The target was acyl carrier protein from Streptococcus.

Target sequence: MKDIEKYIKKQIYEISSIKISDHDYNKNLQDMGLDSMQFISLIVSLEEKYNFEFEDDMLVFSKMSSVNSIVKNIIKMKDVSR

Starting antibody Fv, numbered sequentially along each chain: VH: QVQLQESGPGLVKPSETLSLTCTVSGFSIRNYDMHWVRQAPGKGLEWLGVILHGGLTFYNTPFTSRLTISVDTSKNQFSLKLSSVTAADTAVYYCARLDTGEETHWGQGTLVTVSS VL: EIVLTQSPDFQSVTPKEKVTITCRASQSVYSFLHWYQQKPDQSPKLLIKHASTLVSGIPSRFSGSGSGTDFTLTINSLEAEDAATYYCQQQASVPLTFGQGTKLEIK

All structures and outcomes came from comparing computed models of the complex, and none was measured.

## Round 1: VH His53

The first edit put leucine in place of VH His53, a CDR-H2 residue that grazed target Ser41. The variant's predicted affinity decreased, so the starting design stayed. The variant could not be placed reliably on the target, which left no contacts to explain the loss.

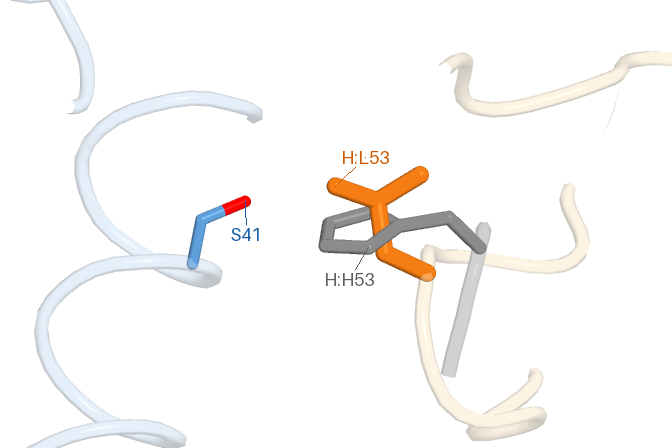
Leucine in place of VH His53 near target Ser41, with the old side chain gray, the new one orange and the target's residues blue. The close-ups each come from a single predicted structure, whose polar contacts are dashed; the text follows the consensus of the predictions, so the two can differ.

## Round 2: VL Phe32

Lysine was tried in place of VL Phe32, whose ring in CDR-L1 lay against target Gln30, Gly33, Leu34 and Asp35. Following this edit, the target was expected to be bound less well than by the best design so far. No dependable pose emerged. A long, flexible, charged chain may have been a poor substitute for the ring, even with an aspartate nearby.

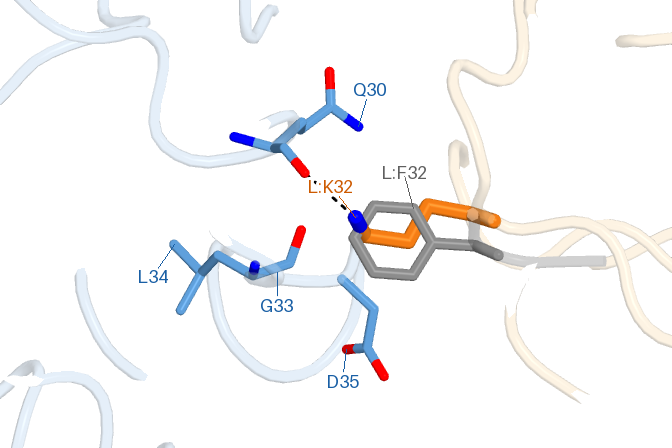
Lysine in place of VL Phe32, with target Gln30, Gly33, Leu34 and Asp35.

## Round 3: VH Val50 and VL Tyr30

This round combined tyrosine in place of VH Val50 with asparagine in place of VL Tyr30. The CDR-H2 valine had touched target Met37, while the CDR-L1 tyrosine had hydrogen-bonded to target Gln30 and rested against it and Asp31.

According to the model, the pair greatly decreased binding. The complex was too uncertain to interpret. Crowding near target Met37 and loss of the CDR-L1 ring were both plausible causes.

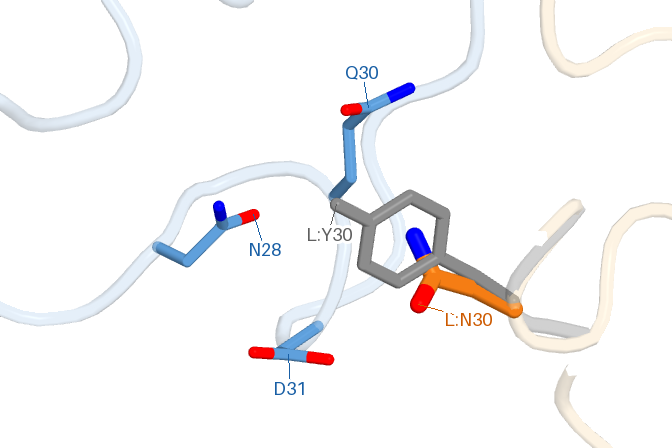
Asparagine in place of VL Tyr30, laid onto the earlier design's pose beside target Asn28, Gln30 and Asp31.

## Round 4: VH Asp33

Next came tryptophan in place of VH Asp33, a CDR-H1 residue in only marginal contact with target Met37. Against the best design so far, the advantage in predicted binding went to the variant, and the edit was carried forward.

The tryptophan lay against target Met37 and Ile40, with hydrogen bonds to the Met37 backbone and to Ser41. The gain may have come from these contacts, from removing a negative charge beside a hydrophobic patch, or from both.

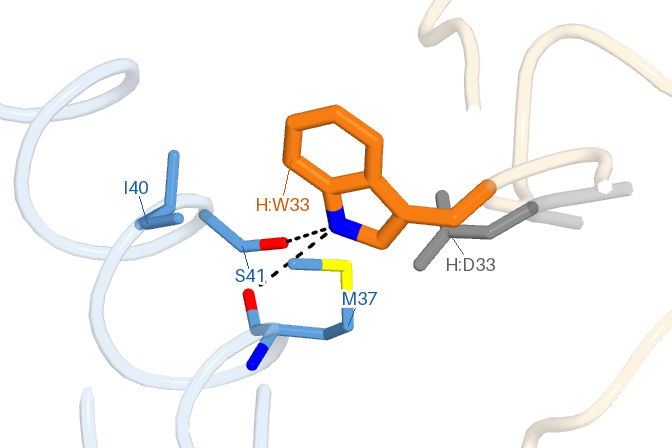
Tryptophan in place of VH Asp33, with target Met37, Ile40 and Ser41.

## Round 5: VL Gln91

Tyrosine went in place of VL Gln91 in CDR-L3, which had held target Ser36 through backbone hydrogen bonds. The variant's modelled affinity sank below that of the best design so far, and glutamine stayed.

The tyrosine touched target Asp35, and VH Thr100 gained packing and a hydrogen bond there. However, the bond between the backbones of VL position 91 and target Ser36 disappeared, as did the one from VL Tyr30 to target Gln30. Fitting the ring probably disturbed the neighbouring polar contacts.

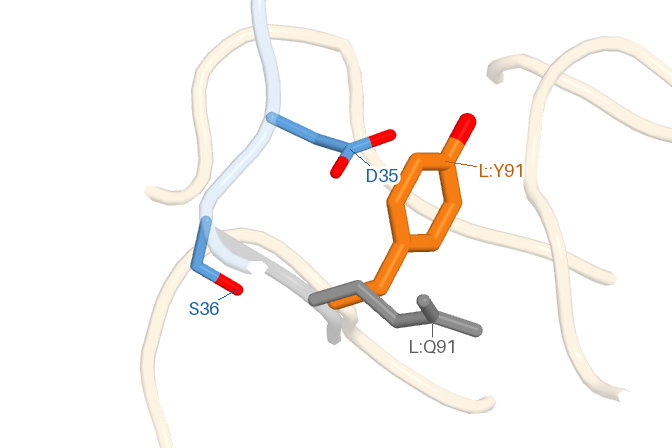
Tyrosine in place of VL Gln91, with target Asp35 and Ser36.

## Round 6: VH Trp33 and VL Tyr30

Threonine in place of VH Trp33 was paired with lysine in place of VL Tyr30. The tryptophan had engaged target Met37, Ile40 and Ser41, and the tyrosine target Gln30 and Asp31. The variant's computed affinity decreased, and neither edit was kept.

Threonine only brushed target Met37 and Ser41. Lysine formed a salt bridge with target Asp31 and still touched Gln30, but without the hydrogen bond. VH His35, VH Leu52 and VL Ala92 gained contacts with target Met37, Ile40 and Gln30, respectively. These gains apparently fell short of the losses, though neither edit could be blamed alone.

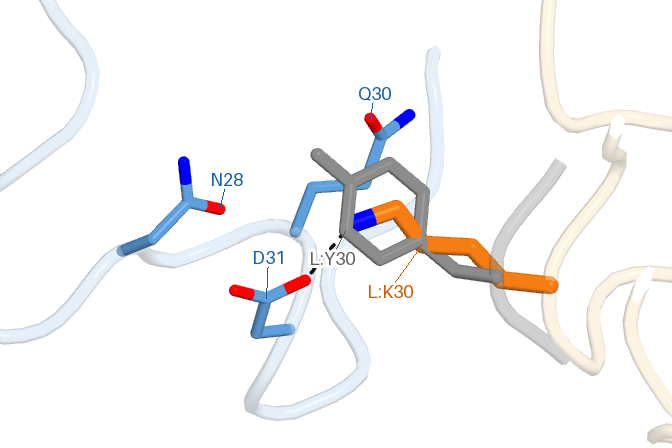
Lysine in place of VL Tyr30, with target Asn28, Gln30 and Asp31.

## Round 7: VL Tyr30 and VL Leu96

Histidine in place of VL Tyr30 came with glutamine in place of VL Leu96. The tyrosine had covered target Gln30 and Asp31, and the CDR-L3 leucine had just reached target Ser36. After these edits, the target was predicted to be bound about as well as by the best design so far, which was retained.

Histidine rested on target Gln30 and hydrogen-bonded to it and Asp31, while the new glutamine skimmed target Met37. A smaller polar ring seemed able to do much of the tyrosine's work.

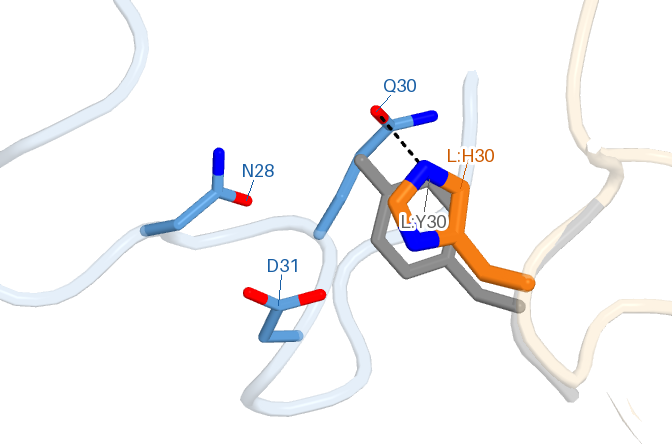
Histidine in place of VL Tyr30, with target Asn28, Gln30 and Asp31.

## Round 8: VL Phe32

Tyrosine in place of VL Phe32 added a hydroxyl to the ring that covered target Gln30 and Gly33 through Asp35. In the model, this sharply decreased binding, and the edit was dropped. With no trustworthy pose, the cause remained uncertain, but there may have been no room beyond the ring's tip.

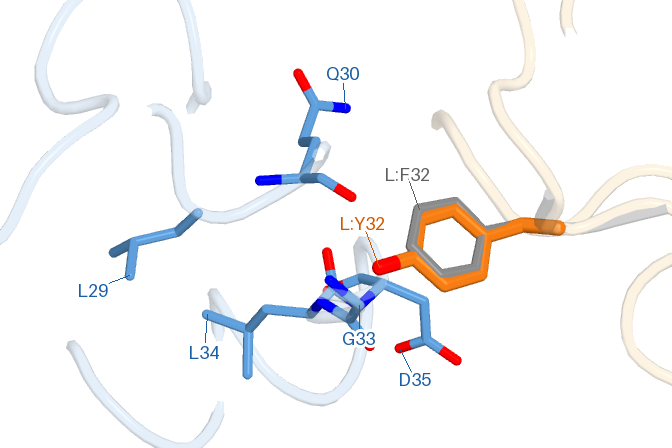
Tyrosine in place of VL Phe32, laid onto the earlier design's pose beside target Leu29, Gln30 and Gly33 through Asp35.

## Round 9: VH Gly54

Threonine was put in place of VH Gly54, a CDR-H2 residue with no consistent target contact. Predicted binding favoured the variant over the best design so far, and the threonine joined VH Trp33.

The new side chain made only glancing contact with target Glu48, too little to explain the gain. Replacing a flexible glycine might have steadied the loop.

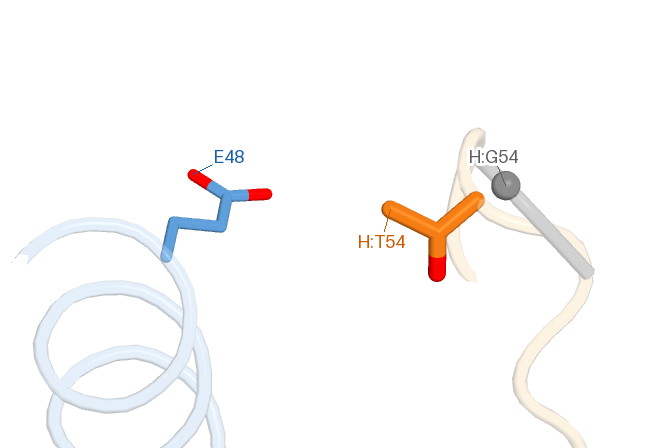
Threonine in place of VH Gly54, with target Glu48.

## Round 10: VH Leu56

This edit put arginine in place of VH Leu56, which lightly touched target Ile40 and Val44 from CDR-H2. Expected affinity fell far below that of the best design so far, and leucine stayed.

Arginine formed salt bridges with target Glu47 and Asp56, and VL Ala92 gained a backbone hydrogen bond to target Gln30, so the new contacts did not explain the drop. Exposed salt bridges often yield little, and a charge beside the hydrophobic patch may have cost more.

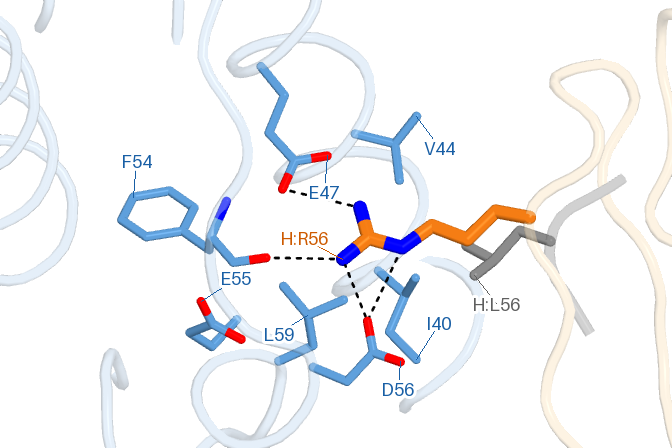
Arginine in place of VH Leu56, with target residues including Ile40, Val44, Glu47 and Asp56.

## Round 11: VL Gln91

Serine was tried in place of VL Gln91, the backbone partner of target Ser36. The variant's predicted affinity decreased, and it was set aside.

Serine preserved the bonds to target Ser36 and added packing and a hydrogen bond with Asp35, leaving the loss unexplained by contacts. Glutamine may have supported the surrounding loops better in this design.

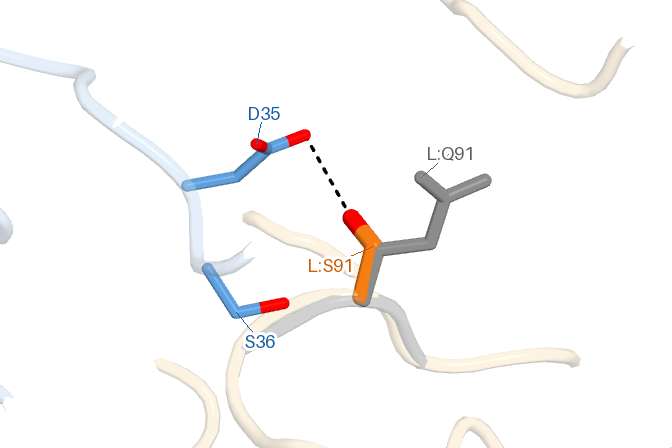
Serine in place of VL Gln91, with target Asp35 and Ser36.

## Round 12: VH Leu52

Valine went in place of VH Leu52, the CDR-H2 residue resting on target Val44. Following the edit, the target was expected to be bound far less well than by the best design so far, so leucine remained.

Valine made no lasting contact. Target Met37 also lost its backbone hydrogen bond from VH Trp33 and its packing with VH Val50. The shorter, beta-branched side chain probably failed to reach the target helix and unsettled its neighbours.

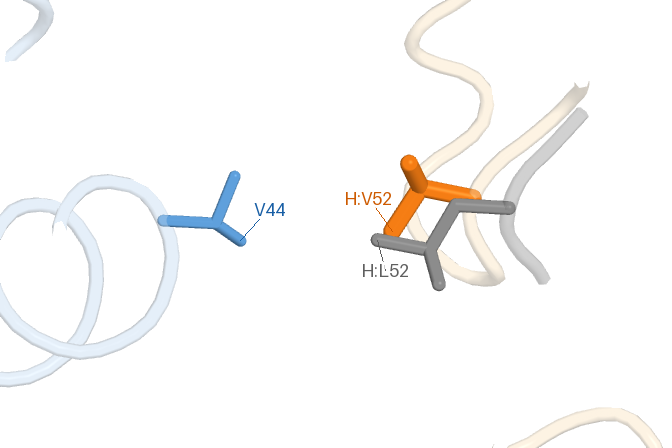
Valine in place of VH Leu52, with target Val44.

## Round 13: VL Phe32

Arginine was tested in place of VL Phe32, over target Gln30 and the loop from Gly33 to Asp35. According to the model, binding decreased greatly, and the edit was discarded. No reliable arrangement of the complex was found. Together with lysine and tyrosine, arginine suggested that this site disfavoured side chains reaching farther than phenylalanine.

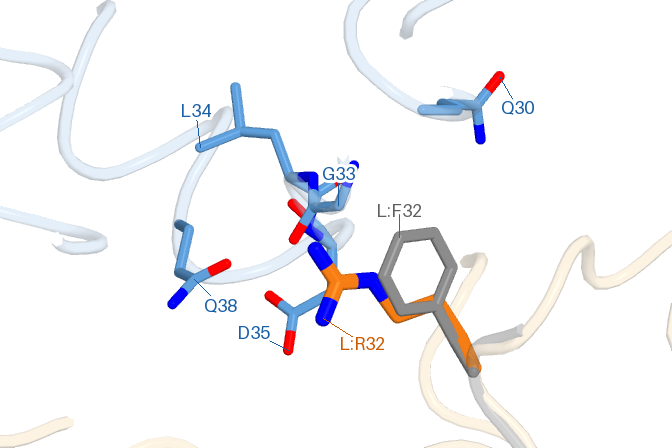
Arginine in place of VL Phe32, laid onto the earlier design's pose beside target Gln30, Gly33 through Asp35, and Gln38.

## Round 14: VH Gly101 and VL Phe32

Lysine in place of VH Gly101 accompanied asparagine in place of VL Phe32. The CDR-H3 glycine had lacked any stable contact, while the phenylalanine had lain across target Gln30 and Gly33 through Asp35. Against the best design so far, the variant had the advantage in computed binding, and both edits were carried forward.

Lysine hydrogen-bonded to the backbone of target Glu14 and leaned on Ser16. Asparagine hydrogen-bonded to the backbone of target Leu34 and touched Asp35, and VH His35 gained contact with target Met37. A longer reach from CDR-H3 and a compact amide in CDR-L1 could each have helped, but neither was tested alone.

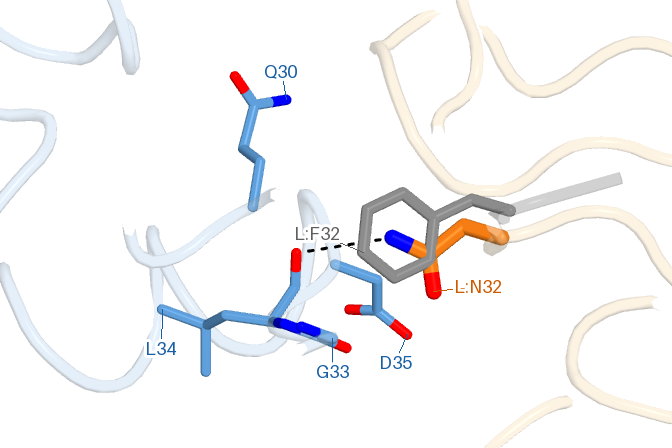
Asparagine in place of VL Phe32, with target Gln30, Gly33, Leu34 and Asp35.

## Round 15: VL Gln91

Serine in place of VL Gln91, which still bonded to target Ser36, was tried on the updated design. Predicted affinity stayed about level with the best design so far, and glutamine was retained.

As in round 11, serine kept those bonds and added packing and a hydrogen bond with target Asp35. The same contacts thus gave different outcomes, suggesting that the edit's cost depended on its surroundings, perhaps including VL Asn32.

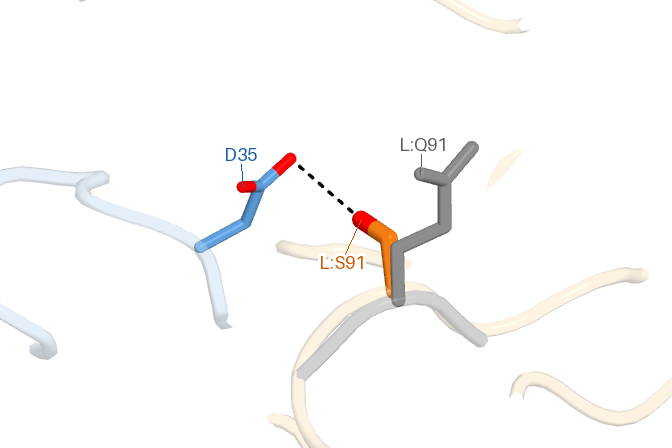
Serine in place of VL Gln91, with target Asp35.

## Round 16: VH Trp33

Valine was put in place of VH Trp33, which covered target Met37 and Ile40 and hydrogen-bonded to Met37 and Ser41. The variant's modelled affinity was roughly maintained, and tryptophan stayed.

Valine only grazed target Met37 and Ser41, but CDR-H2 appeared to compensate. VH Leu52 met target Ile40, VH His53 hydrogen-bonded to target Glu48, and VH Leu56 reached target Leu59.

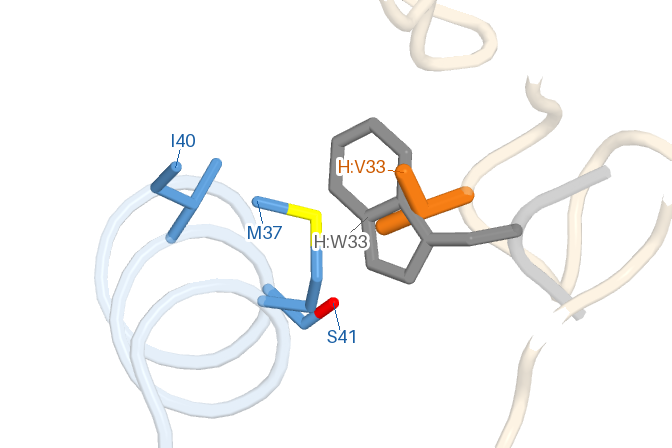
Valine in place of VH Trp33, with target Met37, Ile40 and Ser41.

## Round 17: VH Trp33

Proline went in place of VH Trp33, facing target Met37, Ile40 and Ser41. With this edit, the target was predicted to be bound about as well as by the best design so far, which was left unchanged.

Proline and VL Leu96 both rested on target Met37, while VH Leu52 again met target Ile40 and VH His53 bonded to target Glu48. Since two small nonpolar residues matched tryptophan here, round 4 may have owed much to removing the aspartate.

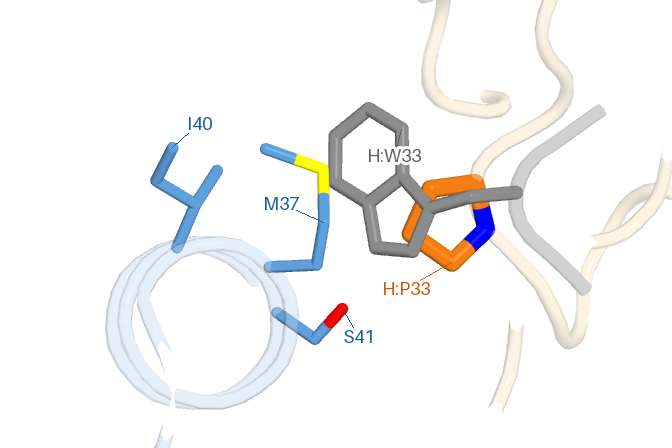
Proline in place of VH Trp33, with target Met37, Ile40 and Ser41.

## What the predictions favoured

The best design overall carried VH Trp33, Thr54 and Lys101 with VL Asn32. Its predicted binding was far better than the starting design's, and its interface was modelled with confidence.

Final sequence: VH: QVQLQESGPGLVKPSETLSLTCTVSGFSIRNYWMHWVRQAPGKGLEWLGVILHTGLTFYNTPFTSRLTISVDTSKNQFSLKLSSVTAADTAVYYCARLDTKEETHWGQGTLVTVSS VL: EIVLTQSPDFQSVTPKEKVTITCRASQSVYSNLHWYQQKPDQSPKLLIKHASTLVSGIPSRFSGSGSGTDFTLTINSLEAEDAATYYCQQQASVPLTFGQGTKLEIK

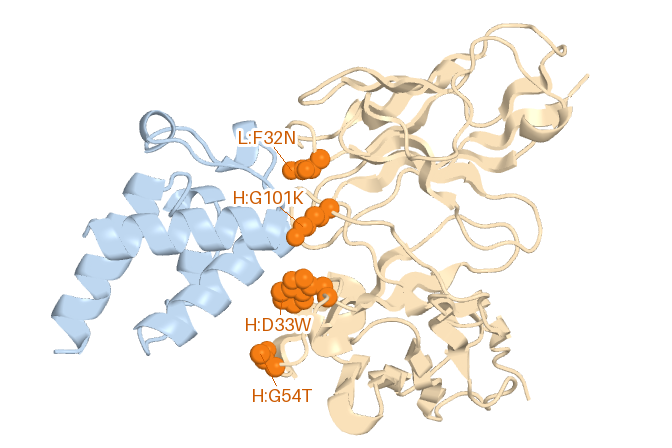
The final complex, with the target pale blue, the binder pale orange and the side chains that differ from the start as orange spheres.

The predictions favoured a largely nonpolar cover for target Met37, Ile40 and Val44, supplied by VH Trp33, His35, Val50, Leu52 and Phe58. VH position 33 also accepted valine or proline, whereas position 52 seemed to need leucine's reach. Nearby, threonine was preferred to glycine at VH position 54.

Around that patch, they favoured hydrogen bonds, often to the target's backbone. These came from a polar ring at VL position 30 for target Gln30, VL Gln91 for target Ser36 and, as a pair, compact VL Asn32 for target Leu34 with long VH Lys101 for target Glu14.

They argued against aspartate at VH position 33, valine at 52, leucine at 53 and arginine at 56, and against lysine, arginine or tyrosine at VL position 32 and tyrosine at 91. Extra salt bridges or hydrogen bonds did not by themselves ensure better predicted binding.